# Designing a minibinder against ThiS

The binder studied here covers a surface of the thiamine biosynthesis protein ThiS that is made mostly of loops, with a little helix and strand. The binder is a helical miniprotein of 92 residues. Every complex described is modeled, and every binding outcome is a prediction drawn from those models, not a measurement.

Target sequence: MTITCNGEAVSTTACSLADLLTARLGEPAPPGVAVAVNGEVLPRSVWAAPLLLEGDVVEIVTAVQGG

Starting binder: SNPFRKLSLAEKKEAREEFQRFIRLLELYAPFGLIKEIVELFREKMKRKFGDVMDELVDRIAEKLEENKGKPIDEKLVVELGEIFREFMENQ

A model of the two together, with the target as the first chain:
């Protein structure tokens, strides 16, 4: 499926935010990370659930993302 | 064919939002013994928004929660409930 991650179109087989985070940051629940889907920040408790859908807009923000 | 159960992608995303709220309520209030009440509130909202077919989804979720009786709402259970939700929605 195709999602948008931090403004970039991504073709992915990830089913969950945890899968997406593993692919991008190397672990499923990295410290100092916030995730929003379609403008709503999601608590870590739901990151491992396989809830990603086609066309989701995901924003991943880290404490060391630089700025 | 089973055209009566087709939900649009937008409706599936709205249903997912309701499911995520449901998970949050379970985590907050399960220690107070309110799981059945929370399940019934979820059932009522899902049926009102998305139709009576949602009884099937909620029945499967309730069954999984009964199997987890006496144990905390942990990440493993949340993943299993999410799998039930995803599987059901893929067949809509």
């Amino acid at each position: 499926m195709t999602i948008t991650c931090n403004g970039e179109a991504v073709s992915t087989t990830a089913c969950s935010l945890a899968d997406l985070l593993t692919a991008r940051l190397g672990e499923p629940a990295p410290p100092g990370v916030a995730v929003a889907v379609n403008g709503e920040v999601l608590p870590r408790s739901v990151w491992a659930a396989p809830l990603l859908l086609e066309g989701d807009v995901v924003e991943i923000v880290t404490a060391v993302q630089g700025g | 064919s089973n055209p009566f159960r087709k939900l649009s992608l937008a409706e599936k995303k709205e249903a997912r939002e309701e499911f995520q709220r449901f998970i949050r309520l379970l985590e907050l209030y399960a220690p107070f013994g309110l799981i059945k009440e929370i399940v019934e509130l979820f059932r009522e909202k899902m049926k009102r928004k998305f139709g009576d077919v949602m009884d099937e989804l909620v029945d499967r979720i309730a069954e999984k929660l009964e199997e987890n009786k006496g144990k905390p709402i942990d990440e493993k259970l949340v993943v299993e409930l999410g799998e039930i939700f995803r599987e059901f929605m893929e067949n809509q």

## Phenylalanine 19 to leucine and aspartate 55 to asparagine

Q: The starting binder cannot be placed reliably on ThiS, so its contacts are unknown. What comes of changing phenylalanine 19 to leucine in helix 1, together with aspartate 55 to asparagine in helix 3?

A: By the model, the result is far more likely to bind, and it becomes the best design so far. Leu19 rests against target Leu51, while Asn55 makes no consistent contact. Pairing two hydrophobic leucines plausibly helps, but neither change is tested alone.

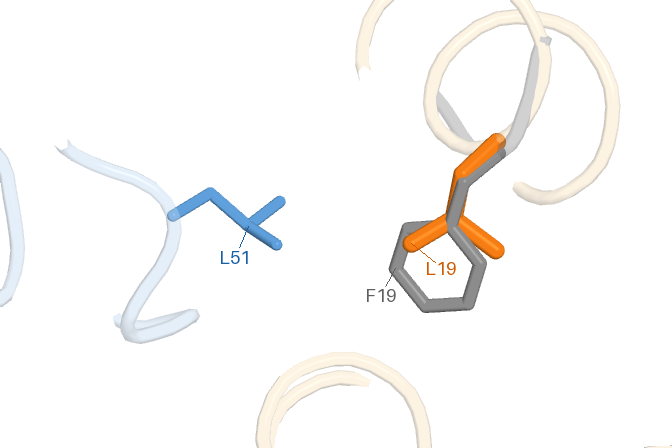
Phenylalanine 19 to leucine beside target Leu51, with the old side chain gray, the new one orange and the target blue. Here and below, any dashes link polar atoms that lie close in one sampled model; the discussion ignores those that don't recur across predictions.

## Arginine 16 to glutamine

Q: In helix 1, binder Arg16 lies against target Leu51 and Leu53, hydrogen-bonds to the Leu51 backbone and forms a salt bridge with Asp56. How does arginine 16 to glutamine fare?

A: The model rates it far less likely to bind and finds no dependable placement. Glutamine is shorter and neutral, so it probably cannot span the leucines and also engage the aspartate. Arg16 stays.

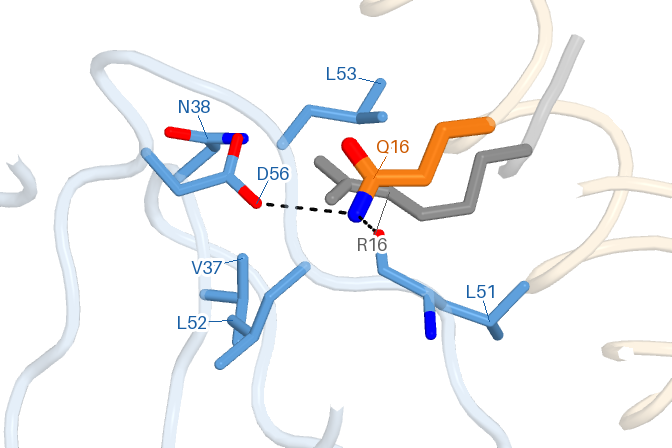
Arginine 16 to glutamine, near target Leu51, Leu53 and Asp56.

## Arginine 16 to tryptophan

Q: What about arginine 16 to tryptophan, at the same contact with target Leu51, Leu53 and Asp56?

A: Binding is far less likely, by the model, and the change is dropped. No reliable complex emerges. Tryptophan offers ample hydrophobic surface, but its rigid ring may fit poorly and cannot form a salt bridge.

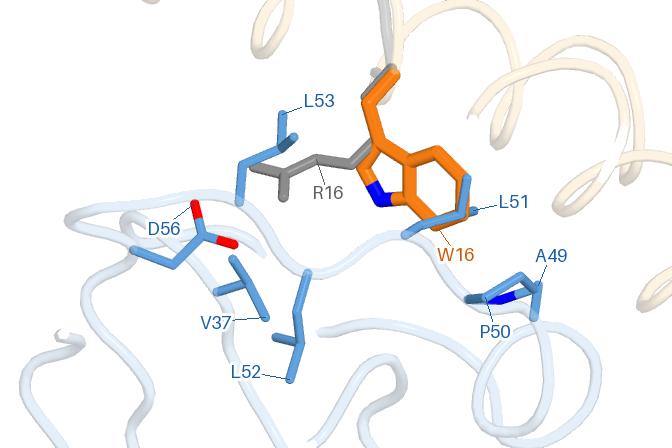
Arginine 16 to tryptophan, overlaid on the earlier design's pose near target Leu51, Leu53 and Asp56.

## Glutamate 17 to arginine

Q: Binder Glu17, in helix 1, sits near another negative side chain, target Glu40. What does glutamate 17 to arginine do?

A: It makes the design more likely to bind, by the model, and is carried forward. Arg17 forms a salt bridge with target Glu40, apparently turning repulsion into attraction.

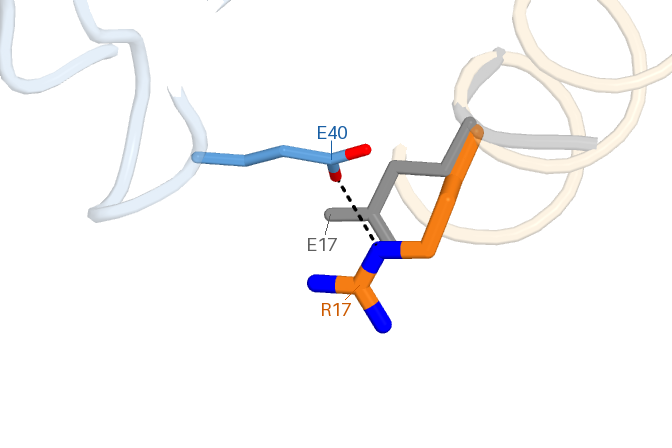
Glutamate 17 to arginine, beside target Glu40.

## Valine 78 to alanine

Q: In helix 4, binder Val78 presses against target Val46. What follows from valine 78 to alanine?

A: This variant is modeled as far less likely to bind, so Val78 remains. Ala78 only grazes target Ser45 and Ala49. A lone methyl group seems too short to keep the hydrophobic contact with Val46.

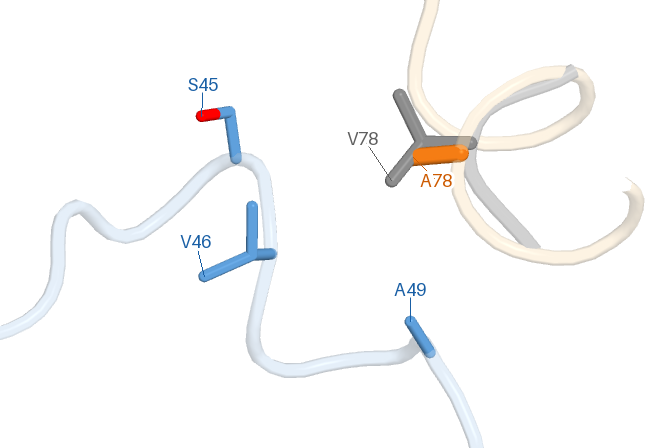
Valine 78 to alanine, with target Ser45, Val46 and Ala49.

## Arginine 86 to tryptophan

Q: Further along helix 4, binder Arg86 lies against target Cys15 and Pro50. How does arginine 86 to tryptophan compare?

A: The model finds it far less likely to bind, and it is set aside. Trp86 just brushes target Pro50, and binder Leu19 loses its contact with target Leu51. The bulky ring may shift the binder where flexible arginine could adapt.

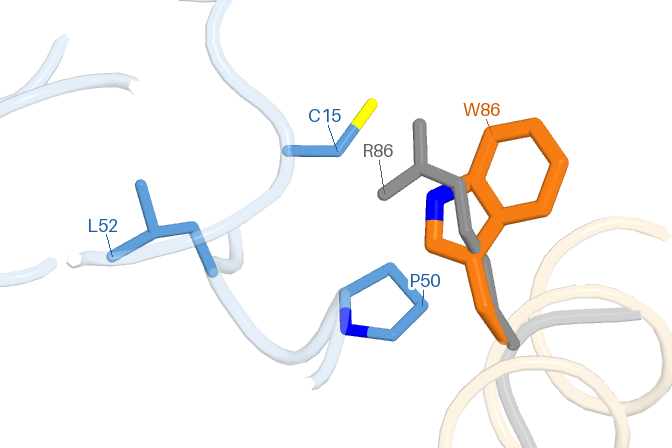
Arginine 86 to tryptophan, with target Cys15, Pro50 and Leu52.

## Lysine 13 to leucine

Q: Binder Lys13, in helix 1, leans on target Leu53 and hydrogen-bonds to the backbone of target Glu54. What is the effect of lysine 13 to leucine?

A: Binding becomes far less likely in the model, so Lys13 is kept. Leu13 still meets target Leu53, but the hydrogen bond is gone. Lysine probably suits this loop because it offers both a carbon stem and a polar tip.

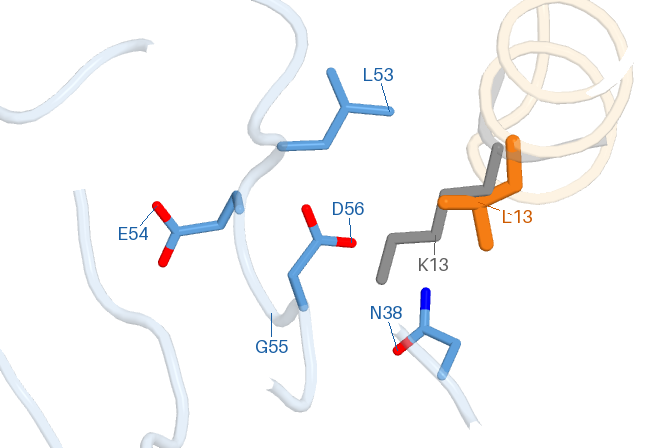
Lysine 13 to leucine, near target Leu53 and Glu54.

## Glutamate 75 to aspartate

Q: Binder Glu75, in helix 4, rests on target Ala48. Does glutamate 75 to aspartate, one carbon shorter, make a difference?

A: By the model it is less likely to bind, and Glu75 stays. Asp75 leaves target Ala48 and only skims Ser45. Holding a negative charge closer to the helix may be unfavorable, though the contacts do not settle the cause.

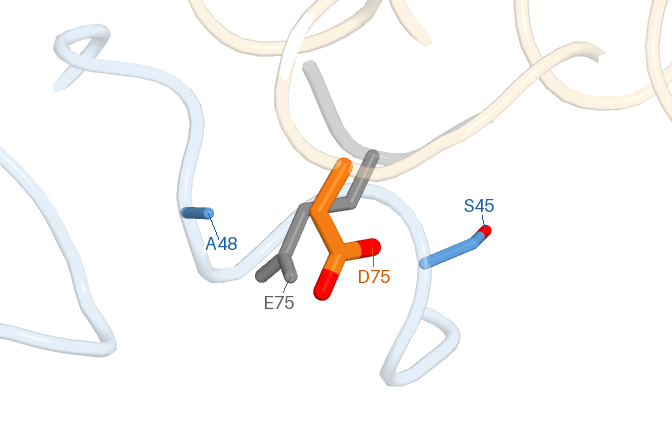
Glutamate 75 to aspartate, with target Ser45 and Ala48.

## Arginine 16 to isoleucine

Q: Binder Arg16 touches target Leu51 and Leu53 as well as Asp56. What happens with arginine 16 to isoleucine?

A: The design is far less likely to bind, by the model, and is discarded. It has no trustworthy position on ThiS. Isoleucine matches the leucines chemically, but presumably cannot make up for arginine's hydrogen bond and charge.

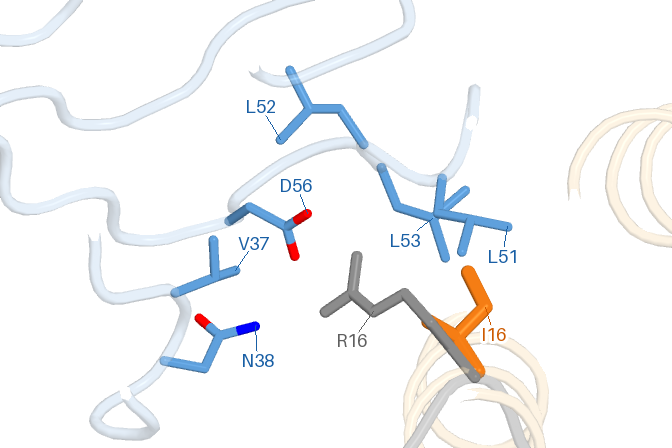
Arginine 16 to isoleucine, near target Leu51, Leu53 and Asp56.

## Glycine 82 to valine and phenylalanine 85 to lysine

Q: In helix 4, binder Gly82 lightly touches target Ala49, Pro50 and Leu51, and binder Phe85 sits against that leucine. What if one step combines glycine 82 to valine with phenylalanine 85 to lysine?

A: The model judges binding far less likely, and neither change is kept. The binder no longer docks convincingly. Valine may crowd the loop, and lysine may put a charge against a hydrophobic surface; either or both could be responsible.

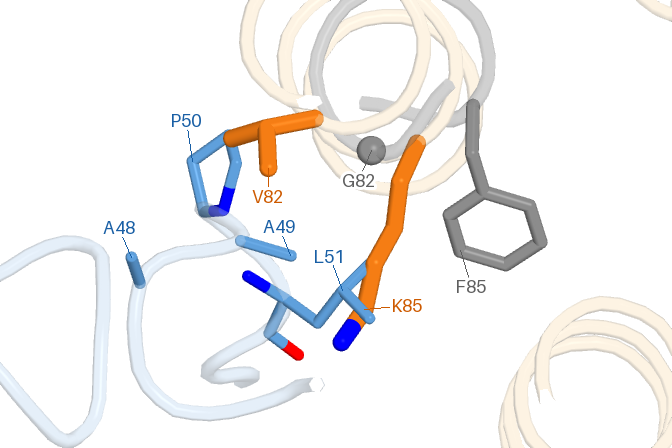
Glycine 82 to valine and phenylalanine 85 to lysine, overlaid on the earlier pose near target Ala49, Pro50 and Leu51.

## Lysine 13 to tryptophan and valine 78 to aspartate

Q: Binder Lys13 contacts target Leu53 and Glu54, while binder Val78 meets target Val46. How do lysine 13 to tryptophan and valine 78 to aspartate fare together?

A: They leave the design far less likely to bind, by the model, and both are dropped. No clear binding arrangement remains. One change removes an amino tip and the other puts charge at a hydrophobic contact, but their effects cannot be separated.

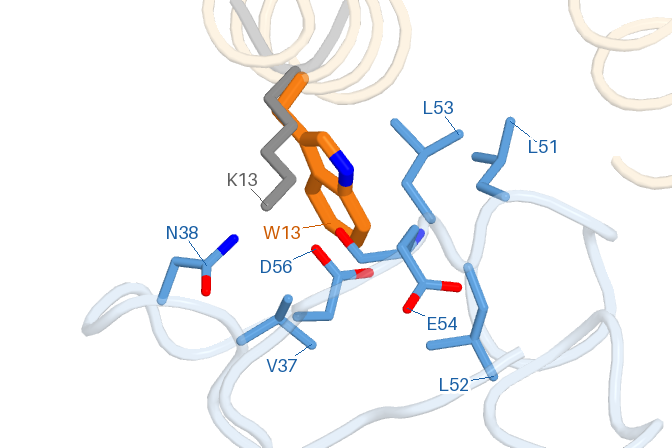
Lysine 13 to tryptophan, overlaid on the earlier pose near target Leu53 and Glu54.

## Arginine 16 to valine

Q: What does arginine 16 to valine do where the binder meets target Leu51, Leu53 and Asp56?

A: In the model, this binder is far less likely to bind, so Arg16 remains. Val16 touches both leucines but lacks the hydrogen bond and salt bridge, suggesting that packing alone is insufficient. A new salt bridge between binder Arg21 and target Glu40 does not compensate.

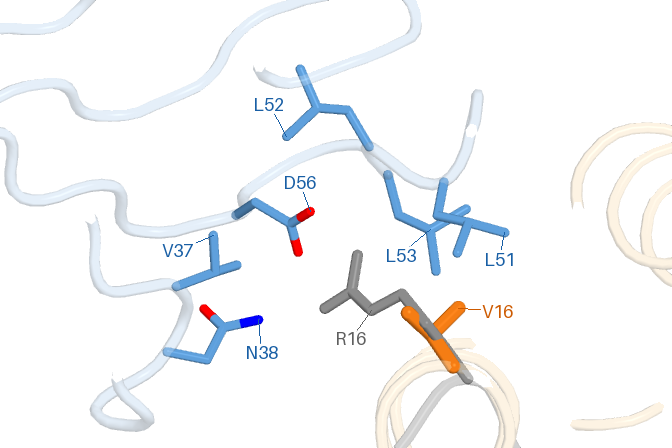
Arginine 16 to valine, near target Leu51, Leu53 and Asp56.

## Glutamine 20 to leucine

Q: Binder Gln20, in helix 1, lies against target Leu42. What results from glutamine 20 to leucine?

A: The variant is far more likely to bind, by the model, and becomes the best design so far. Leu20 keeps the contact with target Leu42 and adds Val46. Replacing a polar amide with hydrocarbon probably buries this hydrophobic patch more favorably.

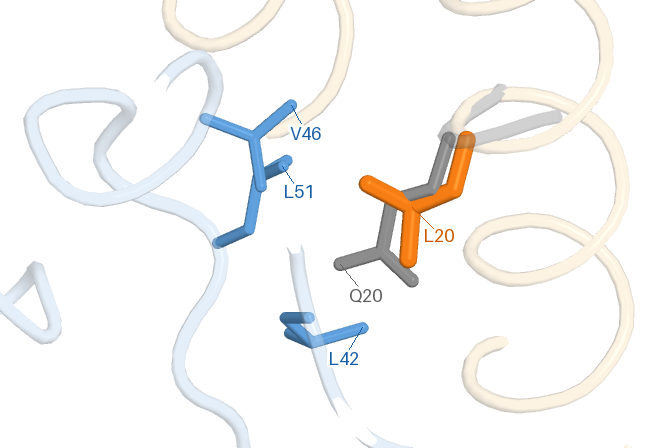
Glutamine 20 to leucine, with target Leu42, Val46 and Leu51.

## Valine 78 to isoleucine

Q: Binder Val78 still rests on target Val46. How does valine 78 to isoleucine compare?

A: The model finds it about as likely to bind, and Val78 is retained. Ile78 touches target Ser45 as well as Val46. Either branched side chain appears to cover the target valine adequately.

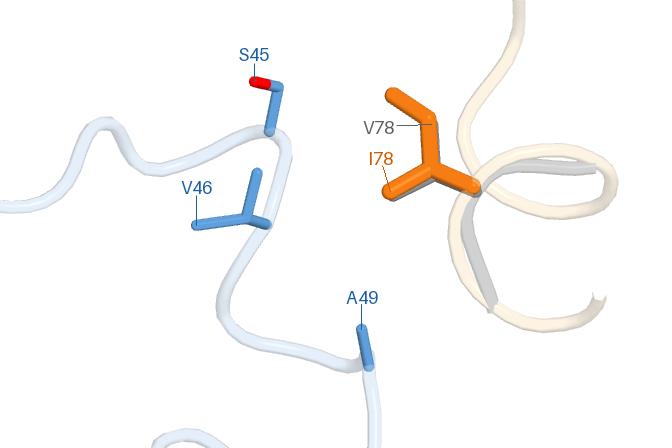
Valine 78 to isoleucine, with target Ser45, Val46 and Ala49.

## Glycine 82 to tryptophan

Q: Binder Gly82 makes only glancing contact with target Ala49, Pro50 and Leu51. What comes of glycine 82 to tryptophan?

A: By the model, binding is far less likely, and Gly82 stays. Trp82 presses against all three residues, but binder Glu75, Val78 and Phe85 lose target Ala48, Val46 and Leu51, respectively. The ring seems to prop helix 4 away from the surface.

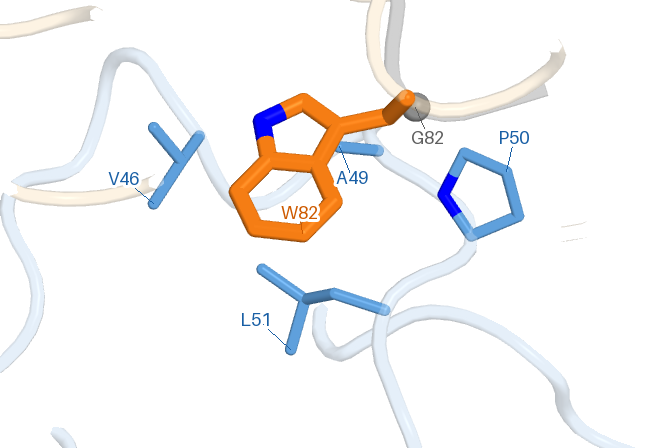
Glycine 82 to tryptophan, with target Val46, Ala49, Pro50 and Leu51.

## Glutamate 75 to asparagine

Q: With binder Glu75 against target Ala48, what does glutamate 75 to asparagine do?

A: The modeled likelihood of binding is about the same, so Glu75 is kept. Like aspartate, Asn75 only brushes target Ser45, so losing Ala48 need not be costly. Aspartate's charge may explain the difference, although that step preceded the arrival of binder Leu20.

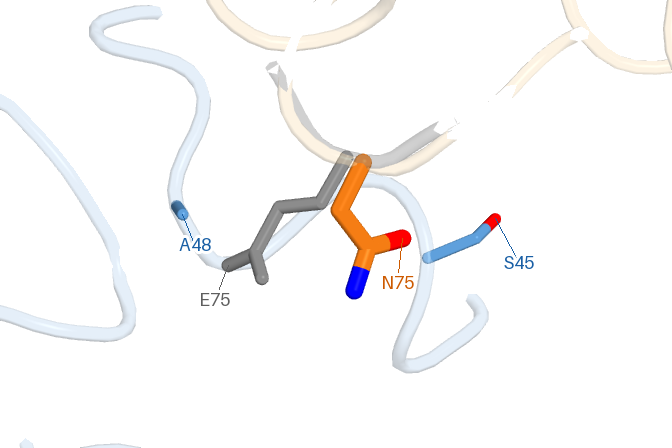
Glutamate 75 to asparagine, with target Ser45 and Ala48.

## What ThiS wants from a binder

The best design overall carries phenylalanine 19 to leucine, aspartate 55 to asparagine, glutamate 17 to arginine and glutamine 20 to leucine. By the model, it is far more likely to bind than the start, and its interface is predicted with confidence.

Final binder: SNPFRKLSLAEKKEARRELLRFIRLLELYAPFGLIKEIVELFREKMKRKFGDVMNELVDRIAEKLEENKGKPIDEKLVVELGEIFREFMENQ

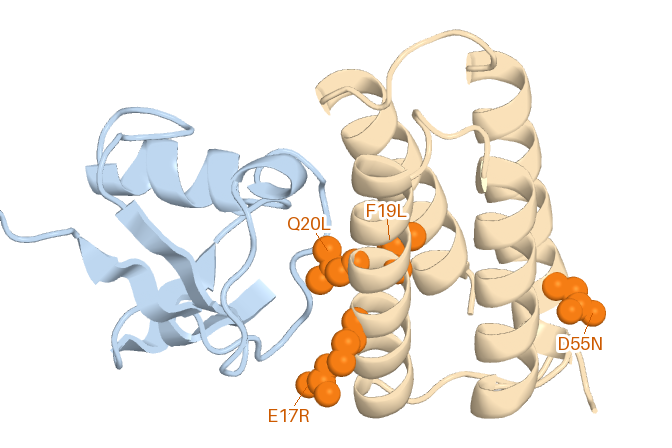
The final complex, with ThiS pale blue, the binder pale orange and side chains that differ from the start as orange spheres.

On binder helix 1, the predictions favor hydrophobic side chains next to long, positive ones. Leu19 and Leu20 cover target Leu51, Leu42 and Val46. Lys13 and Arg16 combine packing with hydrogen bonds to the target backbone, while Arg16 and Arg17 pair with target Asp56 and Glu40.

On helix 4, they favor valine or isoleucine at 78, glycine at 82, and Arg86, which in the final model hydrogen-bonds to the backbone of target Pro50 and Leu52. Binder Phe85 covers target Leu51 but is never changed alone, and position 75 accepts glutamate or asparagine.

In the binder, the predictions argue against replacing Arg16, removing the polar tip at 13, shrinking 78, putting tryptophan at 82 or 86, using aspartate at 75, or leaving a negative charge opposite target Glu40.